The target is the HEPN domain-containing protein from Acinetobacter, and the binder is a small helical protein.

Target sequence: MDVQDFYTVAKNLHDANTEKDEAINRTVVGRAYYAVYLATRDWIDQRFSTEIEEAEGNSHEKYTNCLSVLQRKHMDLALSRFSRELKTLKAQRHFADYNVDKNDQQTHISTQAALLQGKKLLDDLDILKQKYP

Starting binder sequence: NKEEEIKAEFEEVIQDVVDLHVKLLKEKAKKNGGKVSKKEEKKYRKFVYNIMKMRLKGVIEEELKQ

The predicted pose of the binder on its target:
Amino acid sequence: MDVQDFYTVAKNLHDANTEKDEAINRTVVGRAYYAVYLATRDWIDQRFSTEIEEAEGNSHEKYTNCLSVLQRKHMDLALSRFSRELKTLKAQRHFADYNVDKNDQQTHISTQAALLQGKKLLDDLDILKQKYP
Amino acid sequence: NKEEEIKAEFEEVIQDVVDLHVKLLKEKAKKNGGKVSKKEEKKYRKFVYNIMKMRLKGVIEEELKQ
């Protein structure tokens, strides 16, 4: 199953969530982040293997730290924006797990926003791949 | 094959949803000064799993058509 399939499953799950189930919404956010994370990991492992081997942090943090190194090395604001937006989506996953006071409508709307952000990040990653072949 | 991969992904999704429902049940019990027994948790997991599998059947079938 490729990265687009992971994202498509998350989107279809959200679209089918007519009951606005909180656990489904939290799962959708996690799956959207995971799709972007996998796509980012695959790109960096293939294209920037030296930089990722030297990057600090745990598995997820290692890739955002590597993006920060690449941003400084190449002086590229697109890398900086991508890294910041990826961290934001990761935080939305973590924050959704701990913010139990939101109503179901607010949670469903914020899940829609996370899906749109995930799609934007996948599109931005495709542009970055072309820029750094 | 792709059909098996899609079914496996939805099974993982269902398990994630079940785990979160159990987490929410435990949080609600804690707020009320109680807790969820191991026996209650097992029964609740099976109940949620069966509901989610039924609700997602249509979504899974649509995904397999594509």

The structures and the verdicts on binding below are all computed from predicted interfaces; none is a measured affinity.

The first design combines p.Leu20His + p.Glu27Arg on the binder's helix 1 with p.Val59Ile + p.Glu63Val on helix 2. In the starting binder, the incumbent here, Leu20 rests on target Ala23 and Arg26, Glu27 on target Val100, and Val59 on target Asn12, to which Glu63 hydrogen-bonds. The binding outcome, with the incumbent as the point of comparison, is a predicted gain, so all four replacements carry forward. His20 now also reaches target Thr27 and Asp97, Ile59 adds Ala16, and Val63 only grazes Asn12. Arg27 forms a salt bridge with target Glu22 and hydrogen bonds to the backbone of Val100 and Lys102. Swapping a negative for a positive charge beside Glu22 probably helps, though the set is not separated.

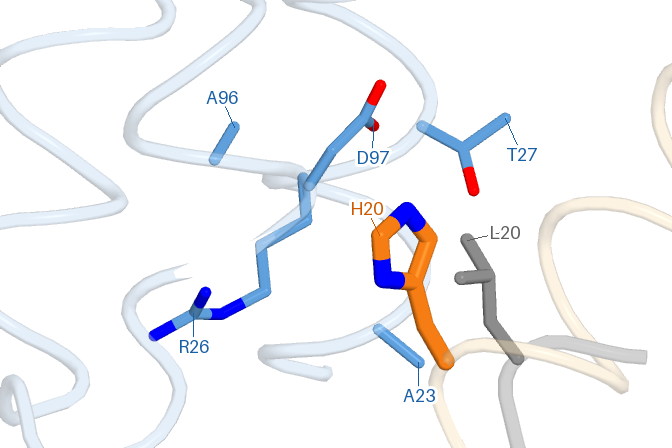
Close-up of p.Leu20His, old side chain gray and new one orange, with target Ala23, Arg26, Thr27, Ala96 and Asp97 in blue. Throughout, dashed lines are the polar contacts of just the one model drawn; the text goes by what most predictions agree on, which may be fewer bonds.

The next design carries p.Lys2Arg + p.Val17Ile, both on helix 1. Lys2 pairs with target Asp5, while Val17 packs against target Ile24 and Thr27. Owing to these replacements, the modelled complex strengthens, and the design becomes the incumbent. Arg2 keeps the salt bridge to Asp5, and Ile17 keeps its neighbors while adding target Leu13. The larger nonpolar side chain likely covers more of that greasy surface.

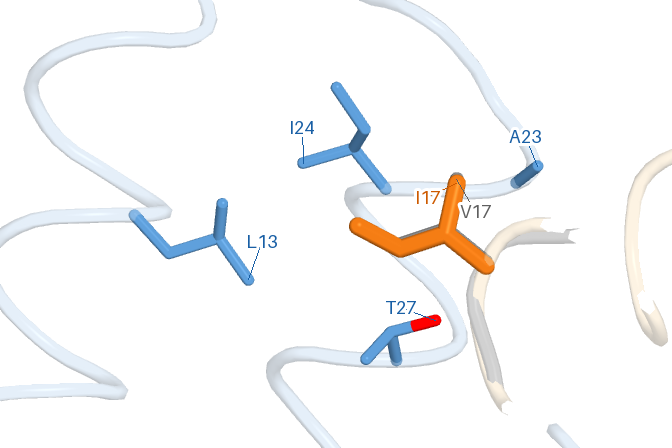
Close-up of p.Val17Ile beside target Leu13, Ala23, Ile24 and Thr27.

Now come p.Glu5Thr + p.Glu12Met on helix 1 and p.Lys39Ala + p.Met54Glu on helix 2. Glu5 packs on target Met1 and hydrogen-bonds to its backbone, Glu12 skims target Arg31, and residues 39 and 54 have no steady target contact. The binder is changed at four places; what follows for binding is a predicted enhancement, and the set is kept. Thr5 touches target Met1 and Phe6, and Met12 still only skims Arg31. Nearby, binder Ile6 moves from Met1 to Asp5, and Glu9 leaves Met1. An uncharged residue may suit Phe6 better than Glu; the contacts say nothing about what positions 39 and 54 contribute.

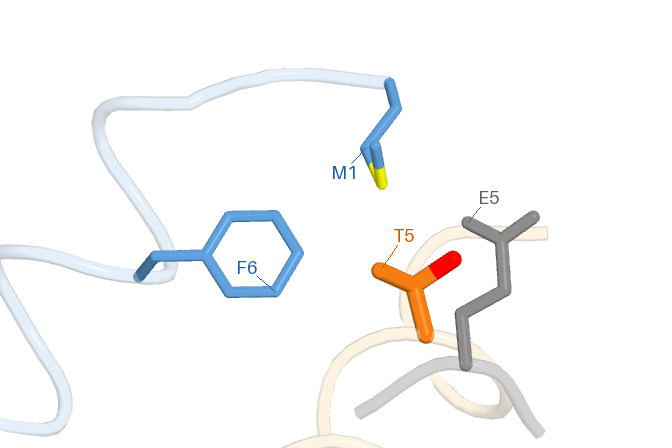
Close-up of p.Glu5Thr with target Met1 and Phe6.

This design makes p.Ile6Ala + p.Glu9Gly + p.Arg27Asn on helix 1 and p.Ile59Leu on helix 2. Ile6 lies on target Asp5; Glu9 packs on target Phe6 and Val9 and pairs with Arg31; Arg27 pairs with Glu22; Ile59 covers Asn12 and Ala16. Here the four replacements lower predicted binding by a large margin, and the incumbent stays. Ala6 touches nothing steadily, Gly9 only grazes Met1, Leu59 keeps Asn12 alone, and Asn27 retains a hydrogen bond to the Val100 backbone. Binder Arg2 also loses Asp5, while Arg55 gains a salt bridge with target Asp21. The likeliest cost is the charge pairing lost at Arg31 and Glu22.

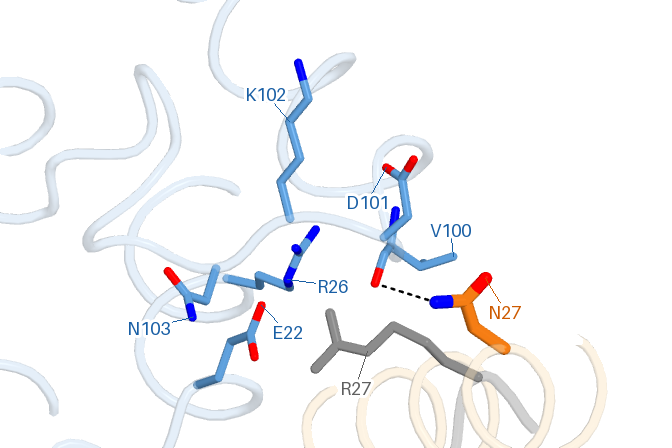
Close-up of p.Arg27Asn with target Glu22, Arg26, Val100, Asp101, Lys102 and Asn103.

On helix 2, p.Arg55Met + p.Ile59His replace an arginine paired with target Glu19 and an isoleucine packed on target Asn12 and Ala16. Together they are expected to weaken binding greatly, and neither is adopted. The model does not settle on a placement, so there are no new contacts to read. Methionine has no charge to offer Glu19, which may contribute.

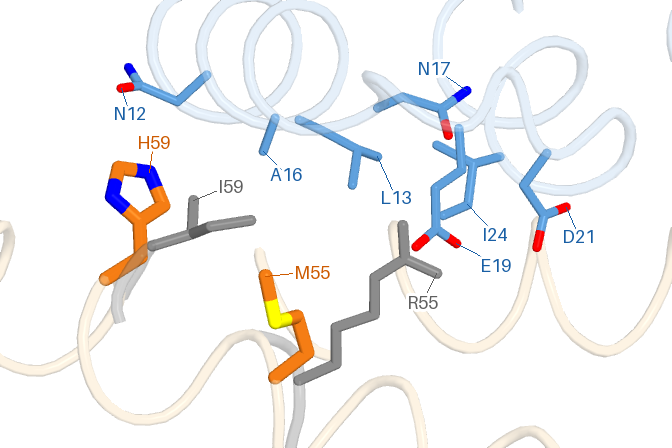
Close-up of p.Arg55Met and p.Ile59His, laid onto the earlier design's pose, near target Asn12, Leu13, Ala16, Asn17, Glu19, Asp21 and Ile24.

Next are p.Phe10Ala + p.His20Arg on helix 1 and p.Arg55Tyr + p.Glu62Arg on helix 2. Phe10 packs on target Val9; His20 on Ala23, Arg26, Thr27 and Asp97; Arg55 pairs with Glu19; Glu62 just brushes Asn12. Status of the set: predicted affinity far below the incumbent, which remains. Yet Arg20 gains a salt bridge with target Asp97, Tyr55 packs on Leu13, Ala16 and Ile24, and Arg62 hydrogen-bonds to Asn12. Ala10 touches nothing steadily, and the Glu19 pairing is gone. These contacts do not account for so large a drop; a further positive charge beside target Arg26 may be one part of it.

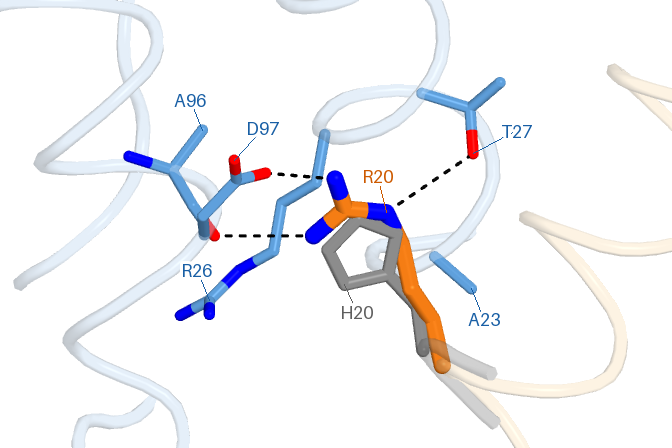
Close-up of p.His20Arg with target Ala23, Arg26, Thr27, Ala96 and Asp97.

Four helix 1 positions change in p.Arg2Tyr + p.Thr5Pro + p.Val13Gly + p.Arg27Asn. Arg2 pairs with target Asp5, Thr5 sits on Met1 and Phe6, Val13 on Arg31, and Arg27 pairs with Glu22. The binding outcome, against the incumbent, is a severe predicted loss, and the set is dropped. No reliable docking emerges. Neither Tyr2 nor Asn27 carries the positive charge its acidic partner would want, a plausible reason among several.

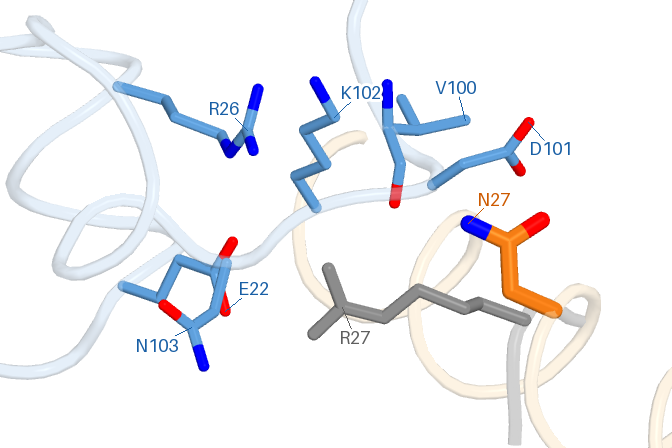
Close-up of p.Arg27Asn, laid onto the earlier design's pose, with target Glu22, Arg26, Val100, Asp101, Lys102 and Asn103.

The following design pairs p.Asp16Glu on helix 1 with p.Leu56Val on helix 2. Asp16 packs on target Thr27 and forms a salt bridge with Arg31; Leu56 makes slight contact with Leu13. Owing to this pair, the modelled complex stays about as strong as before, and the incumbent is retained. Glu16 keeps the Arg31 salt bridge, and Val56 drops out of contact. Preserving the negative charge probably explains much of the tolerance.

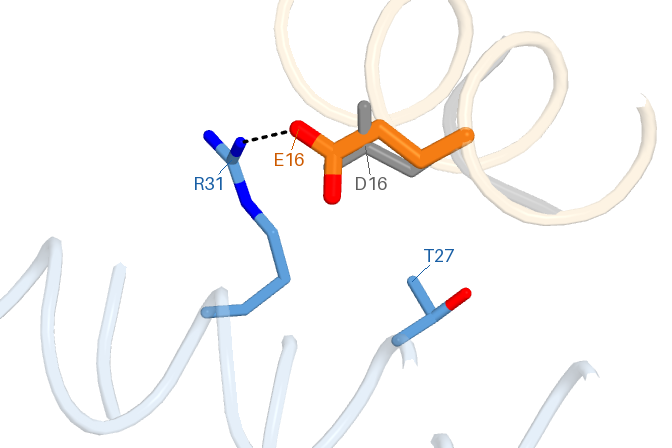
Close-up of p.Asp16Glu with target Thr27 and Arg31.

Helix 1 then takes p.His20Asp + p.Leu24Phe. His20 lies against target Ala23, Arg26, Thr27 and Asp97, and Leu24 against Glu22 and Ala23. The binder is changed at two neighboring contact points; what follows for binding is a predicted impairment, and a large one. The incumbent stands. The docking is left unresolved, but Asp20 would bring a negative charge toward target Asp97, a likely source of repulsion.

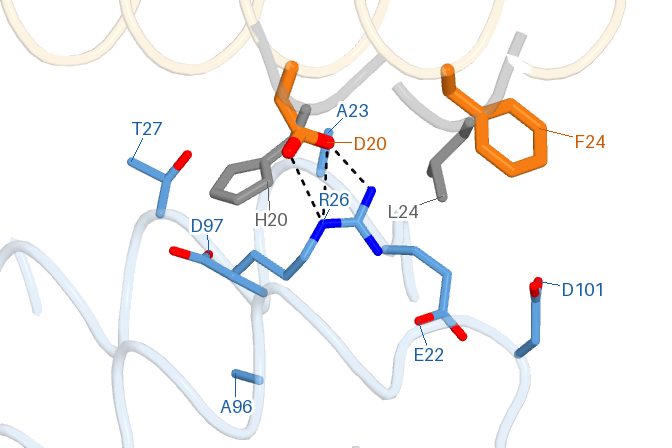
Close-up of p.His20Asp and p.Leu24Phe with target Glu22, Ala23, Arg26, Thr27, Ala96, Asp97 and Asp101.

The helix 1 replacements p.Phe10Met + p.His21Arg come next. Phe10 packs on target Val9; His21 hydrogen-bonds to target Asp21 and rests on Ala23. Here the pair raises predicted binding, and the design takes over as the incumbent. Met10 only grazes Val9, while Arg21 holds Ala23 and forms a salt bridge with Asp21. Binder Val13 also reaches target Leu13, and Arg55 hydrogen-bonds to the Ala16 backbone. A full positive charge opposite Asp21 is the likelier benefit, though the two replacements are not tested apart.

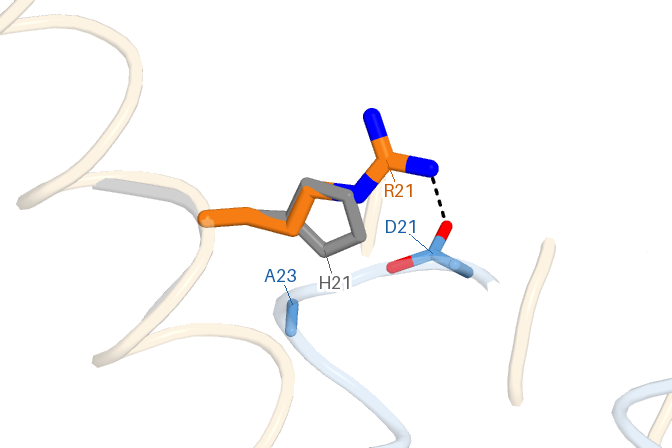
Close-up of p.His21Arg with target Asp21 and Ala23.

Another helix 1 set is p.Ile6Asn + p.Met12Tyr + p.Val13Ala + p.Ile17Leu. Ile6 packs on target Asp5, Met12 skims Arg31, Val13 covers Leu13 and Arg31, and Ile17 covers Ile24 and Thr27. The set is expected to weaken binding severely, and the incumbent holds. The binder finds no dependable placement. Ala13 is smaller than valine and may leave target Leu13 less well covered.

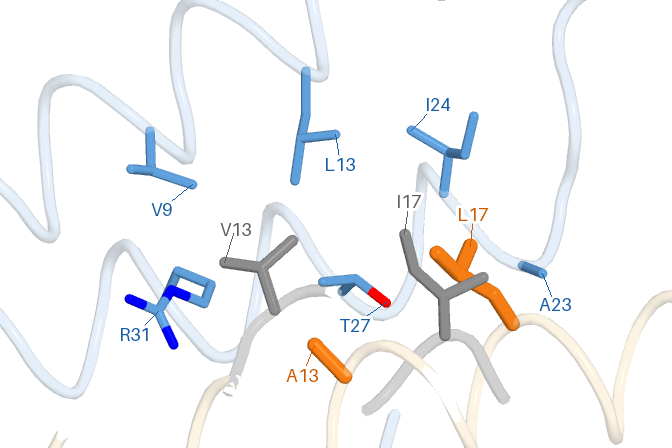
Close-up of p.Val13Ala and p.Ile17Leu with target Val9, Leu13, Ala23, Ile24, Thr27 and Arg31.

Charge and polarity shift along helix 1 in p.Ile6Lys + p.Glu9Lys + p.Asp16Thr + p.His20Ile. Ile6 packs on target Asp5; Glu9 and Asp16 both pair with Arg31; His20 spans Ala23, Arg26, Thr27 and Asp97. Status of the set: predicted affinity heavily diminished versus the incumbent, which is unchanged. Lys9 now pairs with target Asp5, but binder Arg2 loses that same partner. Thr16 keeps only Thr27, and Ile20 only Ala23 and Arg26. Target Arg31 has lost both acidic partners, probably a major cost.

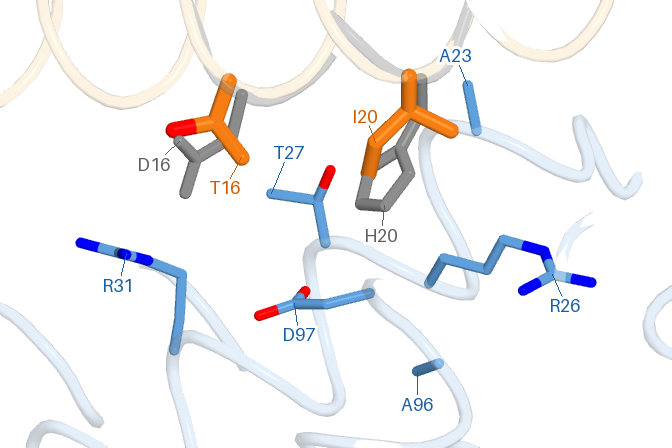
Close-up of p.Asp16Thr and p.His20Ile with target Ala23, Arg26, Thr27, Arg31, Ala96 and Asp97.

One replacement falls on each helix in p.Arg2Ile + p.Ile59Thr. Arg2 pairs with target Asp5, and Ile59 packs on Asn12 and Leu13. The binding outcome, compared with the incumbent, is a large predicted loss, so neither is kept. The interface is not resolved. Ile2 cannot pair with Asp5, and Thr59 is smaller and more polar beside Leu13; either may matter.

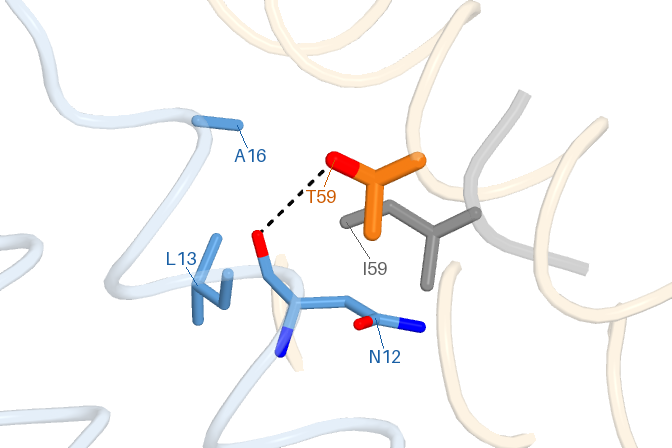
Close-up of p.Ile59Thr with target Asn12, Leu13 and Ala16.

At the end of helix 2 sit p.Glu62Ser + p.Val63Leu. Glu62 barely meets target Asn12, while Val63 packs on Asp5, Thr8 and Val9. Owing to this pair, the modelled complex weakens, plainly but not drastically, and the incumbent stays. Ser62 has no steady contact, and Leu63 keeps only Thr8. Thr5 also leaves target Phe6, and His20 leaves Asp97. The bulkier leucine may fit this spot less well.

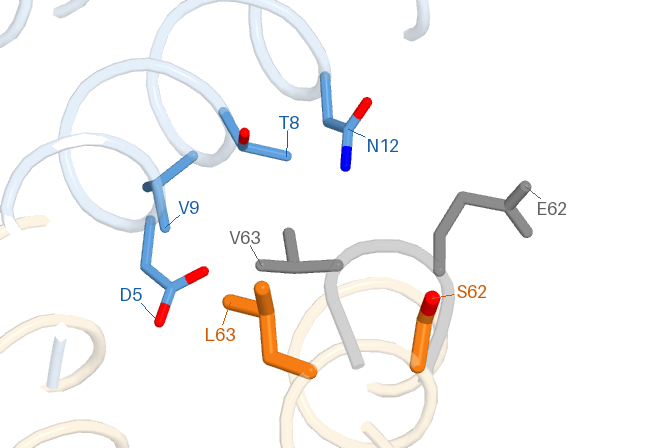
Close-up of p.Glu62Ser and p.Val63Leu with target Asp5, Thr8, Val9 and Asn12.

The next set is p.Ile17Leu + p.Arg21Gln + p.Lys30Arg on helix 1 with p.Met52Phe on helix 2. Ile17 packs on target Ile24 and Thr27, Arg21 pairs with Asp21, Lys30 grazes Asp101, and Met52 packs on Ile24. The binder is changed at four sites; what follows for binding is a strong predicted impairment, and none is adopted. Leu17 touches Ala23 and Ile24, while the other three new residues make no steady contact. Gln21 has no charge with which to hold Asp21, a likely part of the loss.

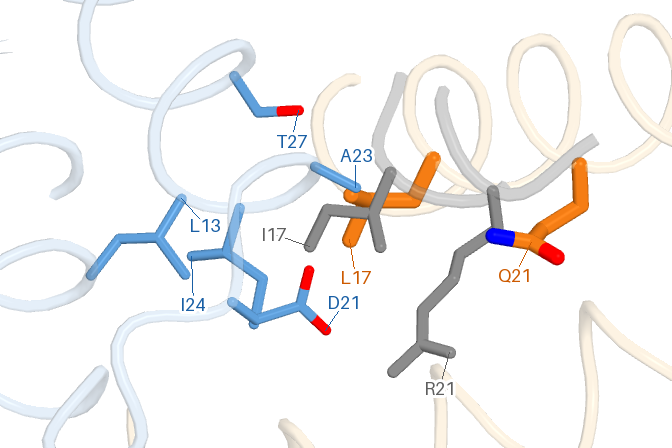
Close-up of p.Ile17Leu and p.Arg21Gln with target Leu13, Asp21, Ala23, Ile24 and Thr27.

Nonpolar contacts are the subject of p.Ile17Met on helix 1 and p.Met52Lys + p.Leu56Phe + p.Val63Leu on helix 2. Ile17 packs on target Ile24 and Thr27, Met52 on Ile24, Leu56 on Leu13, and Val63 on Asp5, Thr8 and Val9. Here the set lowers predicted binding steeply, leaving the incumbent in place. No trustworthy arrangement results. Lys52 would put a charge near nonpolar Ile24, which may be unfavorable.

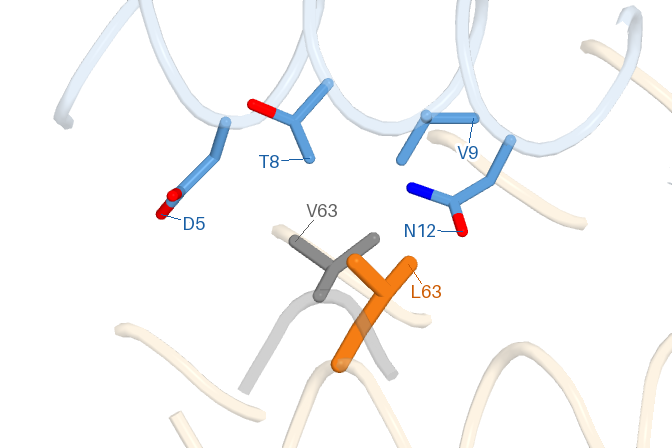
Close-up of p.Val63Leu, laid onto the earlier design's pose, with target Asp5, Thr8, Val9 and Asn12.

Finally for this review, p.Ile17Val on helix 1 joins p.Arg55Trp on helix 2. Ile17 packs on target Ile24 and Thr27; Arg55 pairs with Glu19 and hydrogen-bonds to the Ala16 backbone. The pair is expected to weaken binding, plainly rather than severely, and the incumbent remains. Val17 keeps both contacts, and Trp55 packs on target Leu13, Ala16 and Ile24. The aromatic ring gains nonpolar contact but cannot replace the charge pairing with Glu19, a probable cost.

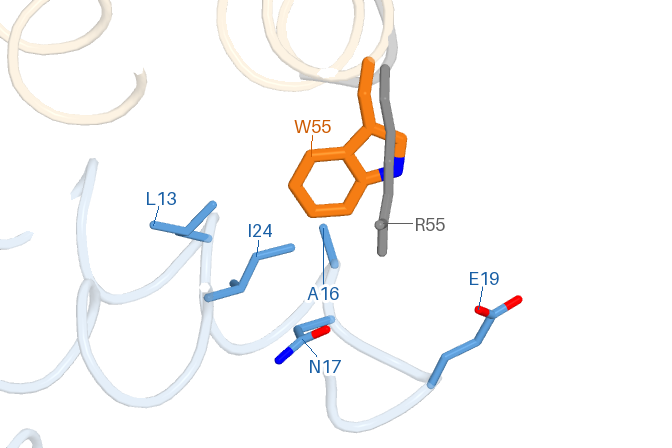
Close-up of p.Arg55Trp with target Leu13, Ala16, Asn17, Glu19 and Ile24.

The best design overall is the one that introduces p.Phe10Met + p.His21Arg on top of the earlier kept replacements. It is predicted to bind far better than the starting binder.

Best binder sequence: NREETIKAEMEMVIQDIVDHRVKLLKRKAKKNGGKVSKAEEKKYRKFVYNIMKERLKGIIEEVLKQ

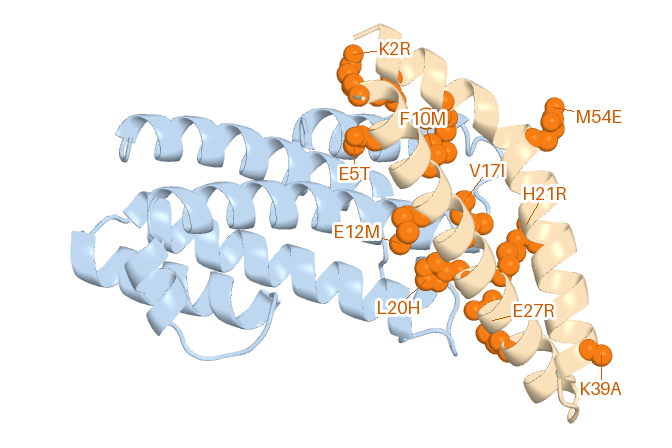
The whole complex, target pale blue and binder pale orange, with side chains that differ from the start shown as orange spheres.

What the predictions favor is a charge-matched rim around a nonpolar center. Arginines at binder positions 2, 21, 27 and 55 answer target Asp5, Asp21, Glu22 and Glu19, and every design that replaces one with an uncharged residue fares worse. Acids at 9 and 16 serve target Arg31; at 16, Asp and Glu look interchangeable. In the center, Ile17, Met52, Leu56, Ile59 and Val63 cover target Leu13, Ile24 and Val9, with Val13 alongside. Shape seems to matter here as well as greasiness, since Leu at 17, 59 or 63 appears only in weaker designs, although Val56 is tolerated. His20 suits the spot between target Arg26 and Asp97 better than the Arg, Asp or Ile tried there. The things to avoid are losing a charge partner, placing like charges together, and putting polar residues in the center. Because replacements always arrive in groups, each position's share remains an inference.